# Editing a nanobody against a stress-response A/B barrel domain-containing protein

Target sequence: MSANLSASLRHVVLFAFKDAAGADEIDAIASDFATLKNAIPAVAGFEWGTNVSPEGLNQGFTHCFTLSFRSVEDRDAYLVHPEHQRFVSTLGGLLEKSLVIDYWAQEE

Starting nanobody (VHH): QVQLVETGGGLVQPGGSLRLSCAASGFTVRILFSGWARQVPGKGLEWVSYIKEDGSIYYQDSVKGRFTISRDNAKSTVYLQMNSLKPEDTAVYYCATLSLYEDLPFPTASWGQGTQVTVSS

This is the structural model for those sequences.
């Protein structure tokens, strides 16, 4: 593994929204999530997008958010950060389900 | 939601010891991790120590060998034994947990009100 100290811990979050969730509410969630990269110093990288896969294998998930951290401790600090908890509190009632995978990036 | 109450702070001379306690009350939950962060004057909030559900433990380098975290699951309490205290340990110490509730889809963080630890001659 390279010692270049890149932020190689990935925290990948997929959202599937309830049918009743409006497009404006969903857009607001994505925008709010994006603000966390500036509000929480532990976040070293952030990107997101919506599913464009043609294979039909997304299982209802439409949004994917990928965060990068330099360490497990930074990831853990993110999870308890008041701004993260504020964001999480806005999700209730709109999500059908979520899927979260954390991993160390290979060949980075 | 879980309520956290810290006790055990105070004024102590360098080289002294204190034991912080963090008692959790409320509904039964699955605790993913719990521990202690501190707000040092003129610096941001930093982790001191925490213990995860699987028993693994984190210590900040500056406290290793001097501080010991432990938990008593029967009392829903987390302890921080602080030995060989130094003036740079002066801070407000906050208890924090990350918990899963059966009726909520996401883990929820809880923070205590904080307890002052002052180390001075």

Numbering runs sequentially along each chain, without an antibody scheme. All structures and effects were computed from models of the interface, and none was measured experimentally.

The site was mainly a helical surface of the target, running from Glu73 through Asp76 and Val80 to Gln85, Val88 and Leu91, with loop residue Leu95 and strand residue Ser98 alongside. The binder's CDR1, CDR2 and framework Trp47 covered the acidic end and Val80, while CDR3 and framework Trp111 reached from Val80 toward the hydrophobic end.

Each candidate was compared with the parent sequence, meaning the best design up to that point. Edits always refer to the binder.

## The surface from Asp76 to Gln85

The first candidate was p.Lys52Asn + p.Ala109Thr. Lys52 in CDR2 had formed a salt bridge with target Asp76, close to the like-charged Arg75. Ala109 in CDR3 had rested on target Val80 and Gln85, hydrogen-bonding to the latter through its backbone. The pair was predicted to be highly damaging, and no reliable binding mode emerged. Either the lost charge or crowding by threonine could have been responsible.

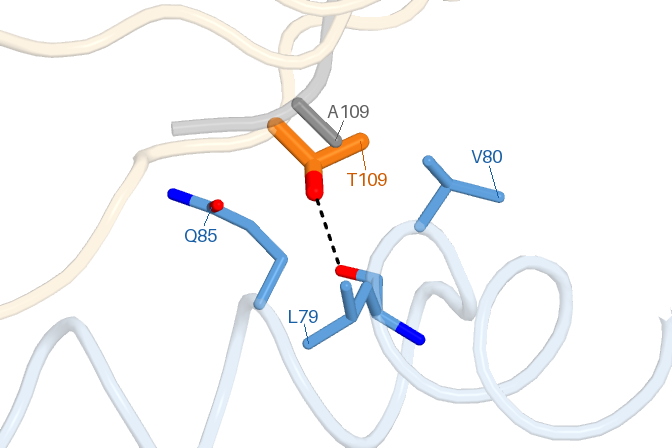
The p.Ala109Thr edit near target Leu79, Val80 and Gln85, with the old side chain gray, the new one orange and target residues blue. Dashes in these pictures mark polar contacts in a single prediction; the text goes by what most predictions agree on, which may be fewer bonds.

Next came p.Phe33Asp, replacing a CDR1 ring that lay against target Asp76 and Val80. The prediction was severe damage, with no dependable placement of the binder. Aspartate probably both uncovered the valine and repelled the target's carboxylate.

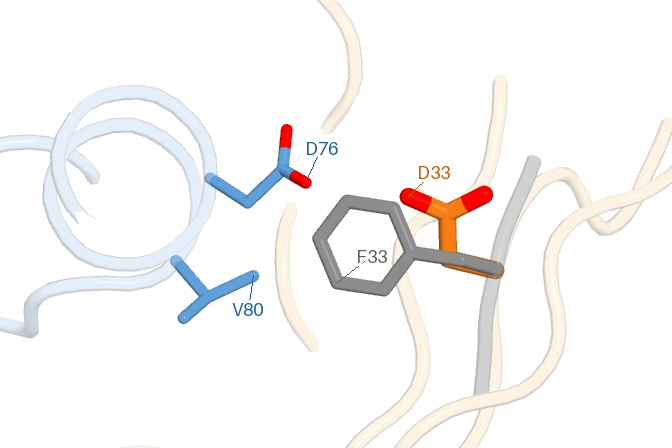
The p.Phe33Asp edit beside target Asp76 and Val80.

In p.Phe33Trp + p.Thr108Glu + p.Ala109Ile, the residues on target Asp76, Val80 and Gln85 grew, including CDR3 Thr108, which had only grazed Gln85. This too was predicted to be very damaging. The complex could not be modelled with confidence, so crowding around Val80 was only a guess.

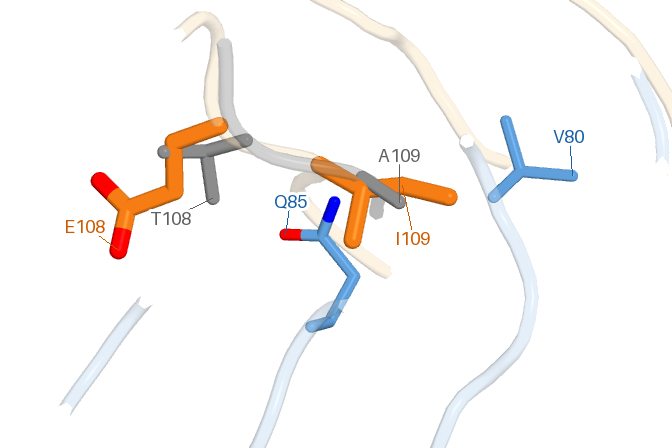
The p.Ala109Ile and p.Thr108Glu edits with target Val80 and Gln85.

The candidate p.Thr108Leu changed only that light contact with target Gln85. It was predicted to be advantageous and became the parent sequence. Leucine brushed both Gln85 and Val88, perhaps suiting the edge of the hydrophobic patch. Elsewhere, binder Trp47 gained packing on target Asp76 and a hydrogen bond to the Glu73 backbone, while binder Phe106 left target Ser98. A small shift of the whole binder may therefore have contributed.

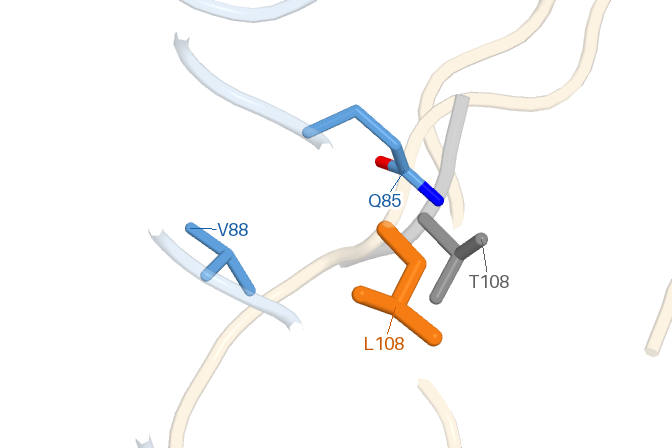
The p.Thr108Leu edit next to target Gln85 and Val88.

## Aromatic side chains across the interface

With p.Tyr58Leu, an aliphatic chain replaced the CDR2 ring lying on target Glu73. The edit was predicted to be damaging. Leucine still reached Glu73, but binder Trp47 lost both of its new contacts, suggesting that a flat ring helped seat this end of the interface.

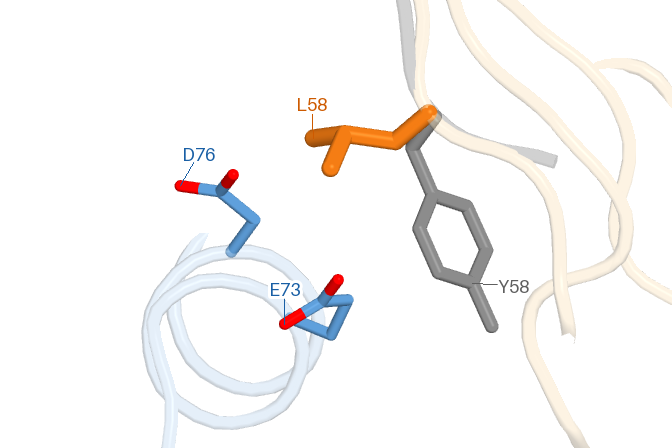
The p.Tyr58Leu edit with target Glu73 and Asp76.

Two rings were removed in p.Phe33Ala + p.Phe106Met: Phe33 from target Asp76 and Val80, and CDR3 Phe106 from Val88 and Gly92, its partners in this parent. The combination was predicted to be strongly damaging and gave no trustworthy complex. Hydrophobic packing probably suffered, though the two edits could not be separated.

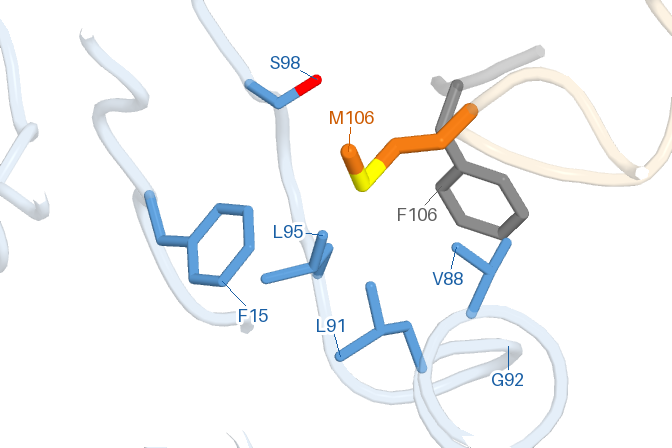
The p.Phe106Met edit among target Phe15, Val88, Leu91, Gly92, Leu95 and Ser98.

The edit p.Phe33Tyr added just a hydroxyl to the ring on target Asp76 and Val80. It was predicted to be damaging. Tyrosine stayed on Asp76 but lost Val80, and binder Trp47 again gave up its Glu73 hydrogen bond and Asp76 packing. There seemed to be little room for a polar tip here.

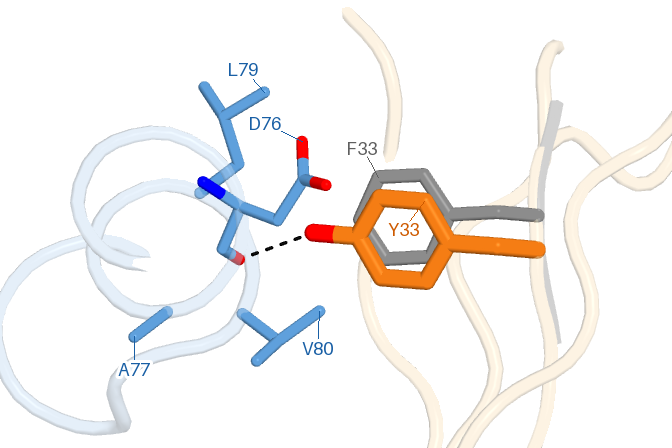
The p.Phe33Tyr edit with target Asp76, Ala77, Leu79 and Val80.

Then p.Phe33Leu + p.Tyr58Val + p.Pro105Glu replaced the rings on target Asp76, Val80 and Glu73, along with a CDR3 proline that had no consistent partner. Heavy damage was predicted. Leu33 and Val58 kept the old partners, Glu105 skimmed target Lys97 and Ser98, and binder Leu45 met target Pro82, but binder Trp47 lost its hydrogen bond to Glu73. These changes hardly explained so large a drop, although smaller side chains may have filled the space less well.

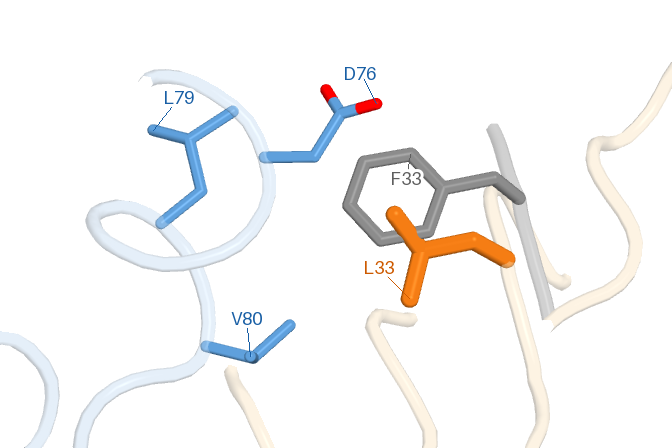
The p.Phe33Leu edit near target Asp76, Leu79 and Val80.

Another candidate combined p.Tyr50Val + p.Tyr58Phe + p.Thr97Phe. Tyr50 in CDR2 had packed against and hydrogen-bonded to target Asp76, Tyr58 had covered Glu73, and Thr97 in CDR3 had lightly touched Val80. The set was predicted to be advantageous, and all three edits were carried forward. Val50 only grazed Asp76, Phe58 remained on Glu73, and Phe97 had no lasting target contact. Binder Lys52 still paired with Asp76, possibly more favorably with less bulk beside it. No single edit could be credited, but neither tyrosine hydroxyl was essential in this combination.

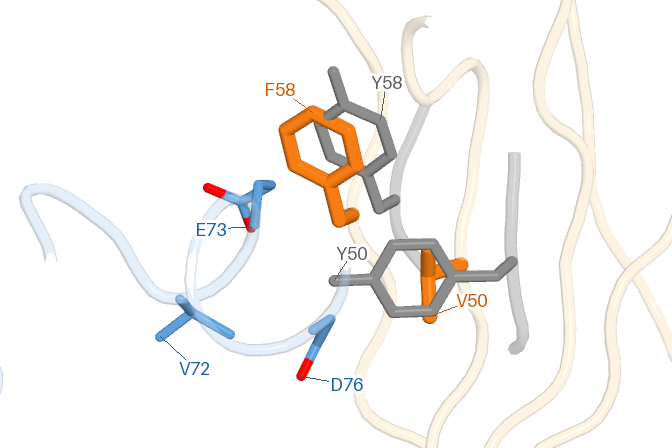
The p.Tyr50Val and p.Tyr58Phe edits with target Val72, Glu73 and Asp76.

## Binder position 58 and target Glu73

In p.Phe58Gln, the ring on target Glu73 became a flexible amide. This was predicted to be highly damaging. Glutamine made only glancing contacts with target Val72, Glu73 and Asp76, and distant binder Ala109 stopped packing on Gln85. Hydrogen-bonding potential apparently could not replace a broad packing surface.

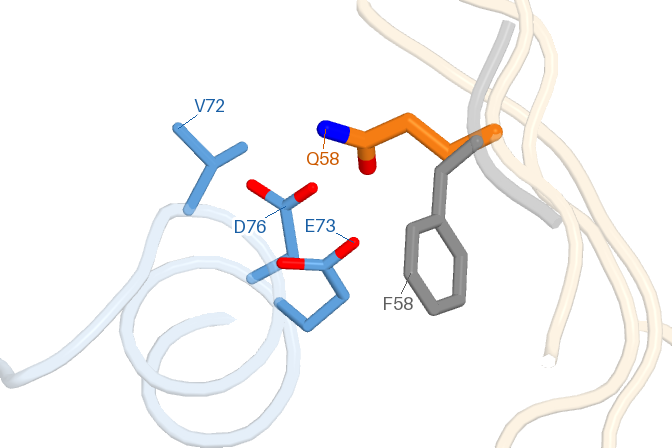
The p.Phe58Gln edit facing target Val72, Glu73 and Asp76.

The shorter amide of p.Phe58Asn replaced the same ring over target Glu73. Again the predicted damage was large. Asparagine missed Glu73 and merely brushed Val72 and Asp76, probably for lack of reach, and a contact gained between binder Phe106 and target Gly92 did not compensate.

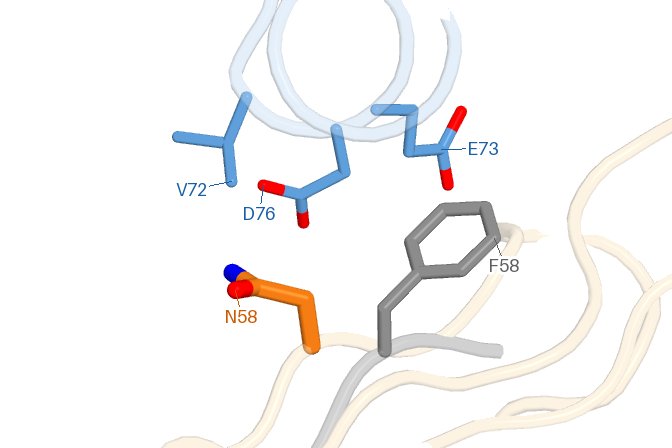
The p.Phe58Asn edit facing target Val72, Glu73 and Asp76.

The edit p.Phe58Val kept the residue on target Glu73 nonpolar but made it small and branched. It was predicted to be severely damaging, leaving the binder without a credible position. Taken with the leucine result, this suggested that ring shape and size mattered beyond hydrophobicity.

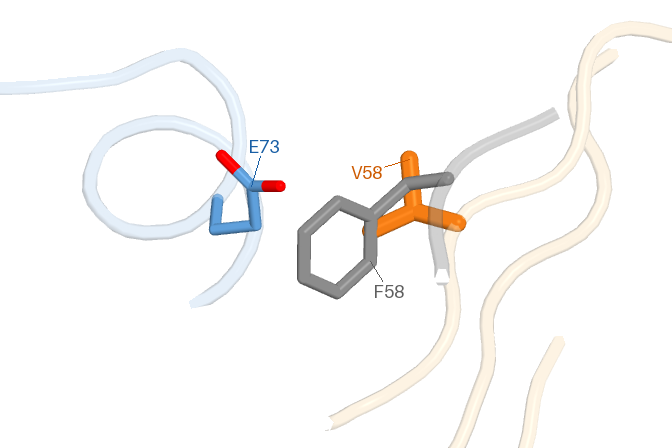
The p.Phe58Val edit opposite target Glu73.

## The CDR loops along the helical face

All three loops changed in p.Phe33Tyr + p.Phe58Arg + p.Ala109Tyr, at residues that had covered target Asp76, Val80, Glu73 and Gln85. The candidate was predicted to be very damaging, and its docking was too uncertain to read. Any attraction between arginine and Glu73 was insufficient. Tyr33 had already been unfavorable alone, and Tyr109 may have been too bulky.

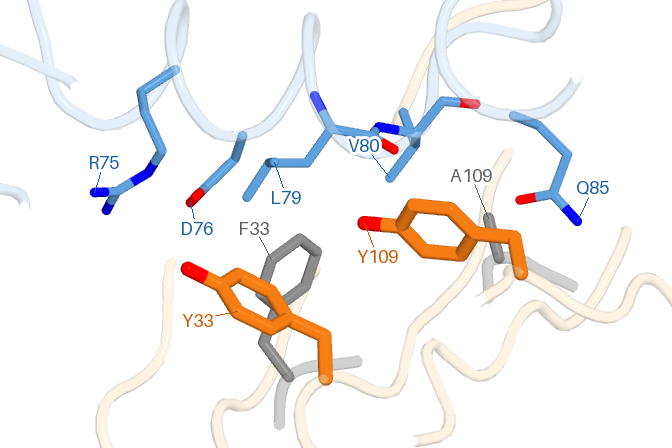
The p.Ala109Tyr and p.Phe33Tyr edits with target Arg75, Asp76, Leu79, Val80 and Gln85.

The combination p.Phe33Asn + p.Lys52Arg + p.Leu108Met altered the ring on target Asp76 and Val80, the salt bridge to Asp76 and the light touch on Gln85. It was predicted to be strongly damaging, despite several new contacts. Arg52 bridged target Glu73 and Asp76 and packed on Val72, Met108 settled on Val88, and the binder's Pro105 backbone hydrogen-bonded to target Ser98. However, Asn33 lost Val80 and scarcely reached Asp76, while binder Trp47 came away from Glu73 and Asp76. The lost central packing probably outweighed the gains.

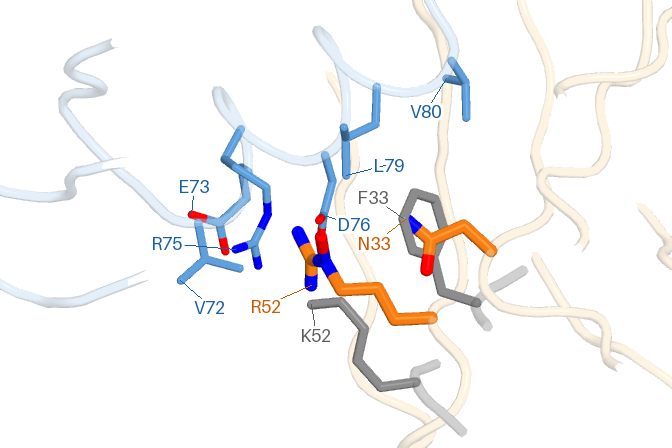
The p.Lys52Arg and p.Phe33Asn edits with target Val72, Glu73, Arg75, Asp76, Leu79 and Val80.

With p.Phe33Val + p.Ala109Val, valines replaced two residues on target Val80, which had also touched Asp76 and Gln85 respectively. Major damage was predicted, with no convincing bound arrangement. Position 33 may have become too small, position 109 too large, or both.

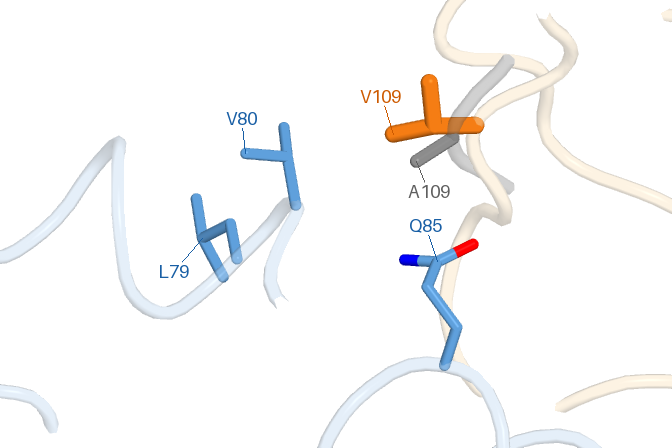
The p.Ala109Val edit near target Leu79, Val80 and Gln85.

The candidate p.Asp54Ser + p.Leu108Arg changed a CDR2 aspartate with no regular target partner and the leucine grazing target Gln85. It was predicted to be advantageous, and both edits were kept. Ser54 also stayed clear of the target, Arg108 lightly touched Gln85 and Val88, and binder Phe106 regained target Ser98. The contacts explained little, but a more positive binder may have suited the acidic site.

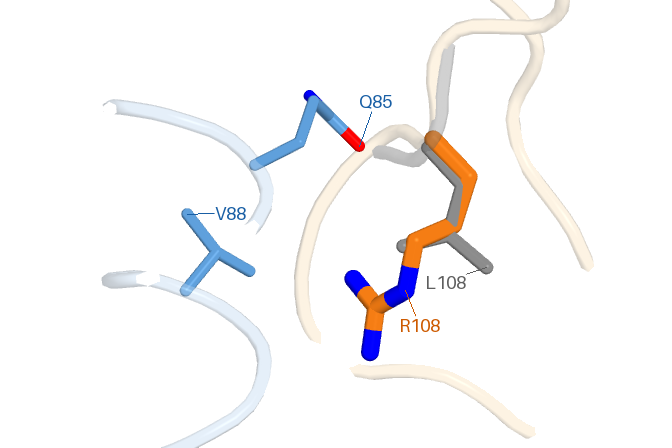
The p.Leu108Arg edit next to target Gln85 and Val88.

## What the target wants from a binder

The best design carried p.Tyr50Val + p.Asp54Ser + p.Tyr58Phe + p.Thr97Phe + p.Thr108Arg. It was predicted to be a large improvement on the start, with a confidently modelled interface.

Best sequence: QVQLVETGGGLVQPGGSLRLSCAASGFTVRILFSGWARQVPGKGLEWVSVIKESGSIFYQDSVKGRFTISRDNAKSTVYLQMNSLKPEDTAVYYCAFLSLYEDLPFPRASWGQGTQVTVSS

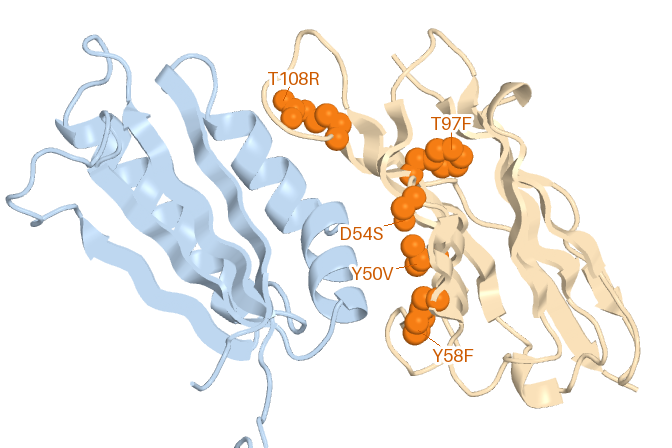
The whole final complex, with the target pale blue, the binder pale orange and side chains that differ from the start as orange spheres.

The predictions favored a nonpolar enclosure around target Val80, built from binder Phe33, Trp47, Leu98, Ala109 and Trp111. Phenylalanine was preferred at 33, where even tyrosine hurt, and an aromatic ring at 58 against target Glu73. Binder Lys52 supplied the salt bridge to Asp76, and Phe106 covered target Val88, Leu91, Leu95 and Ser98, though neither was edited alone. Trp47, Leu98 and Trp111 were never varied.

The models left room for change at 50, 54 and 97, and at peripheral position 108, where leucine helped and arginine featured in a further gain. They disfavored polar or charged residues at 33 and non-aromatic ones at 58. Enlarging Ala109 also looked risky, since every such candidate lacked a reliable complex, although each carried other edits too.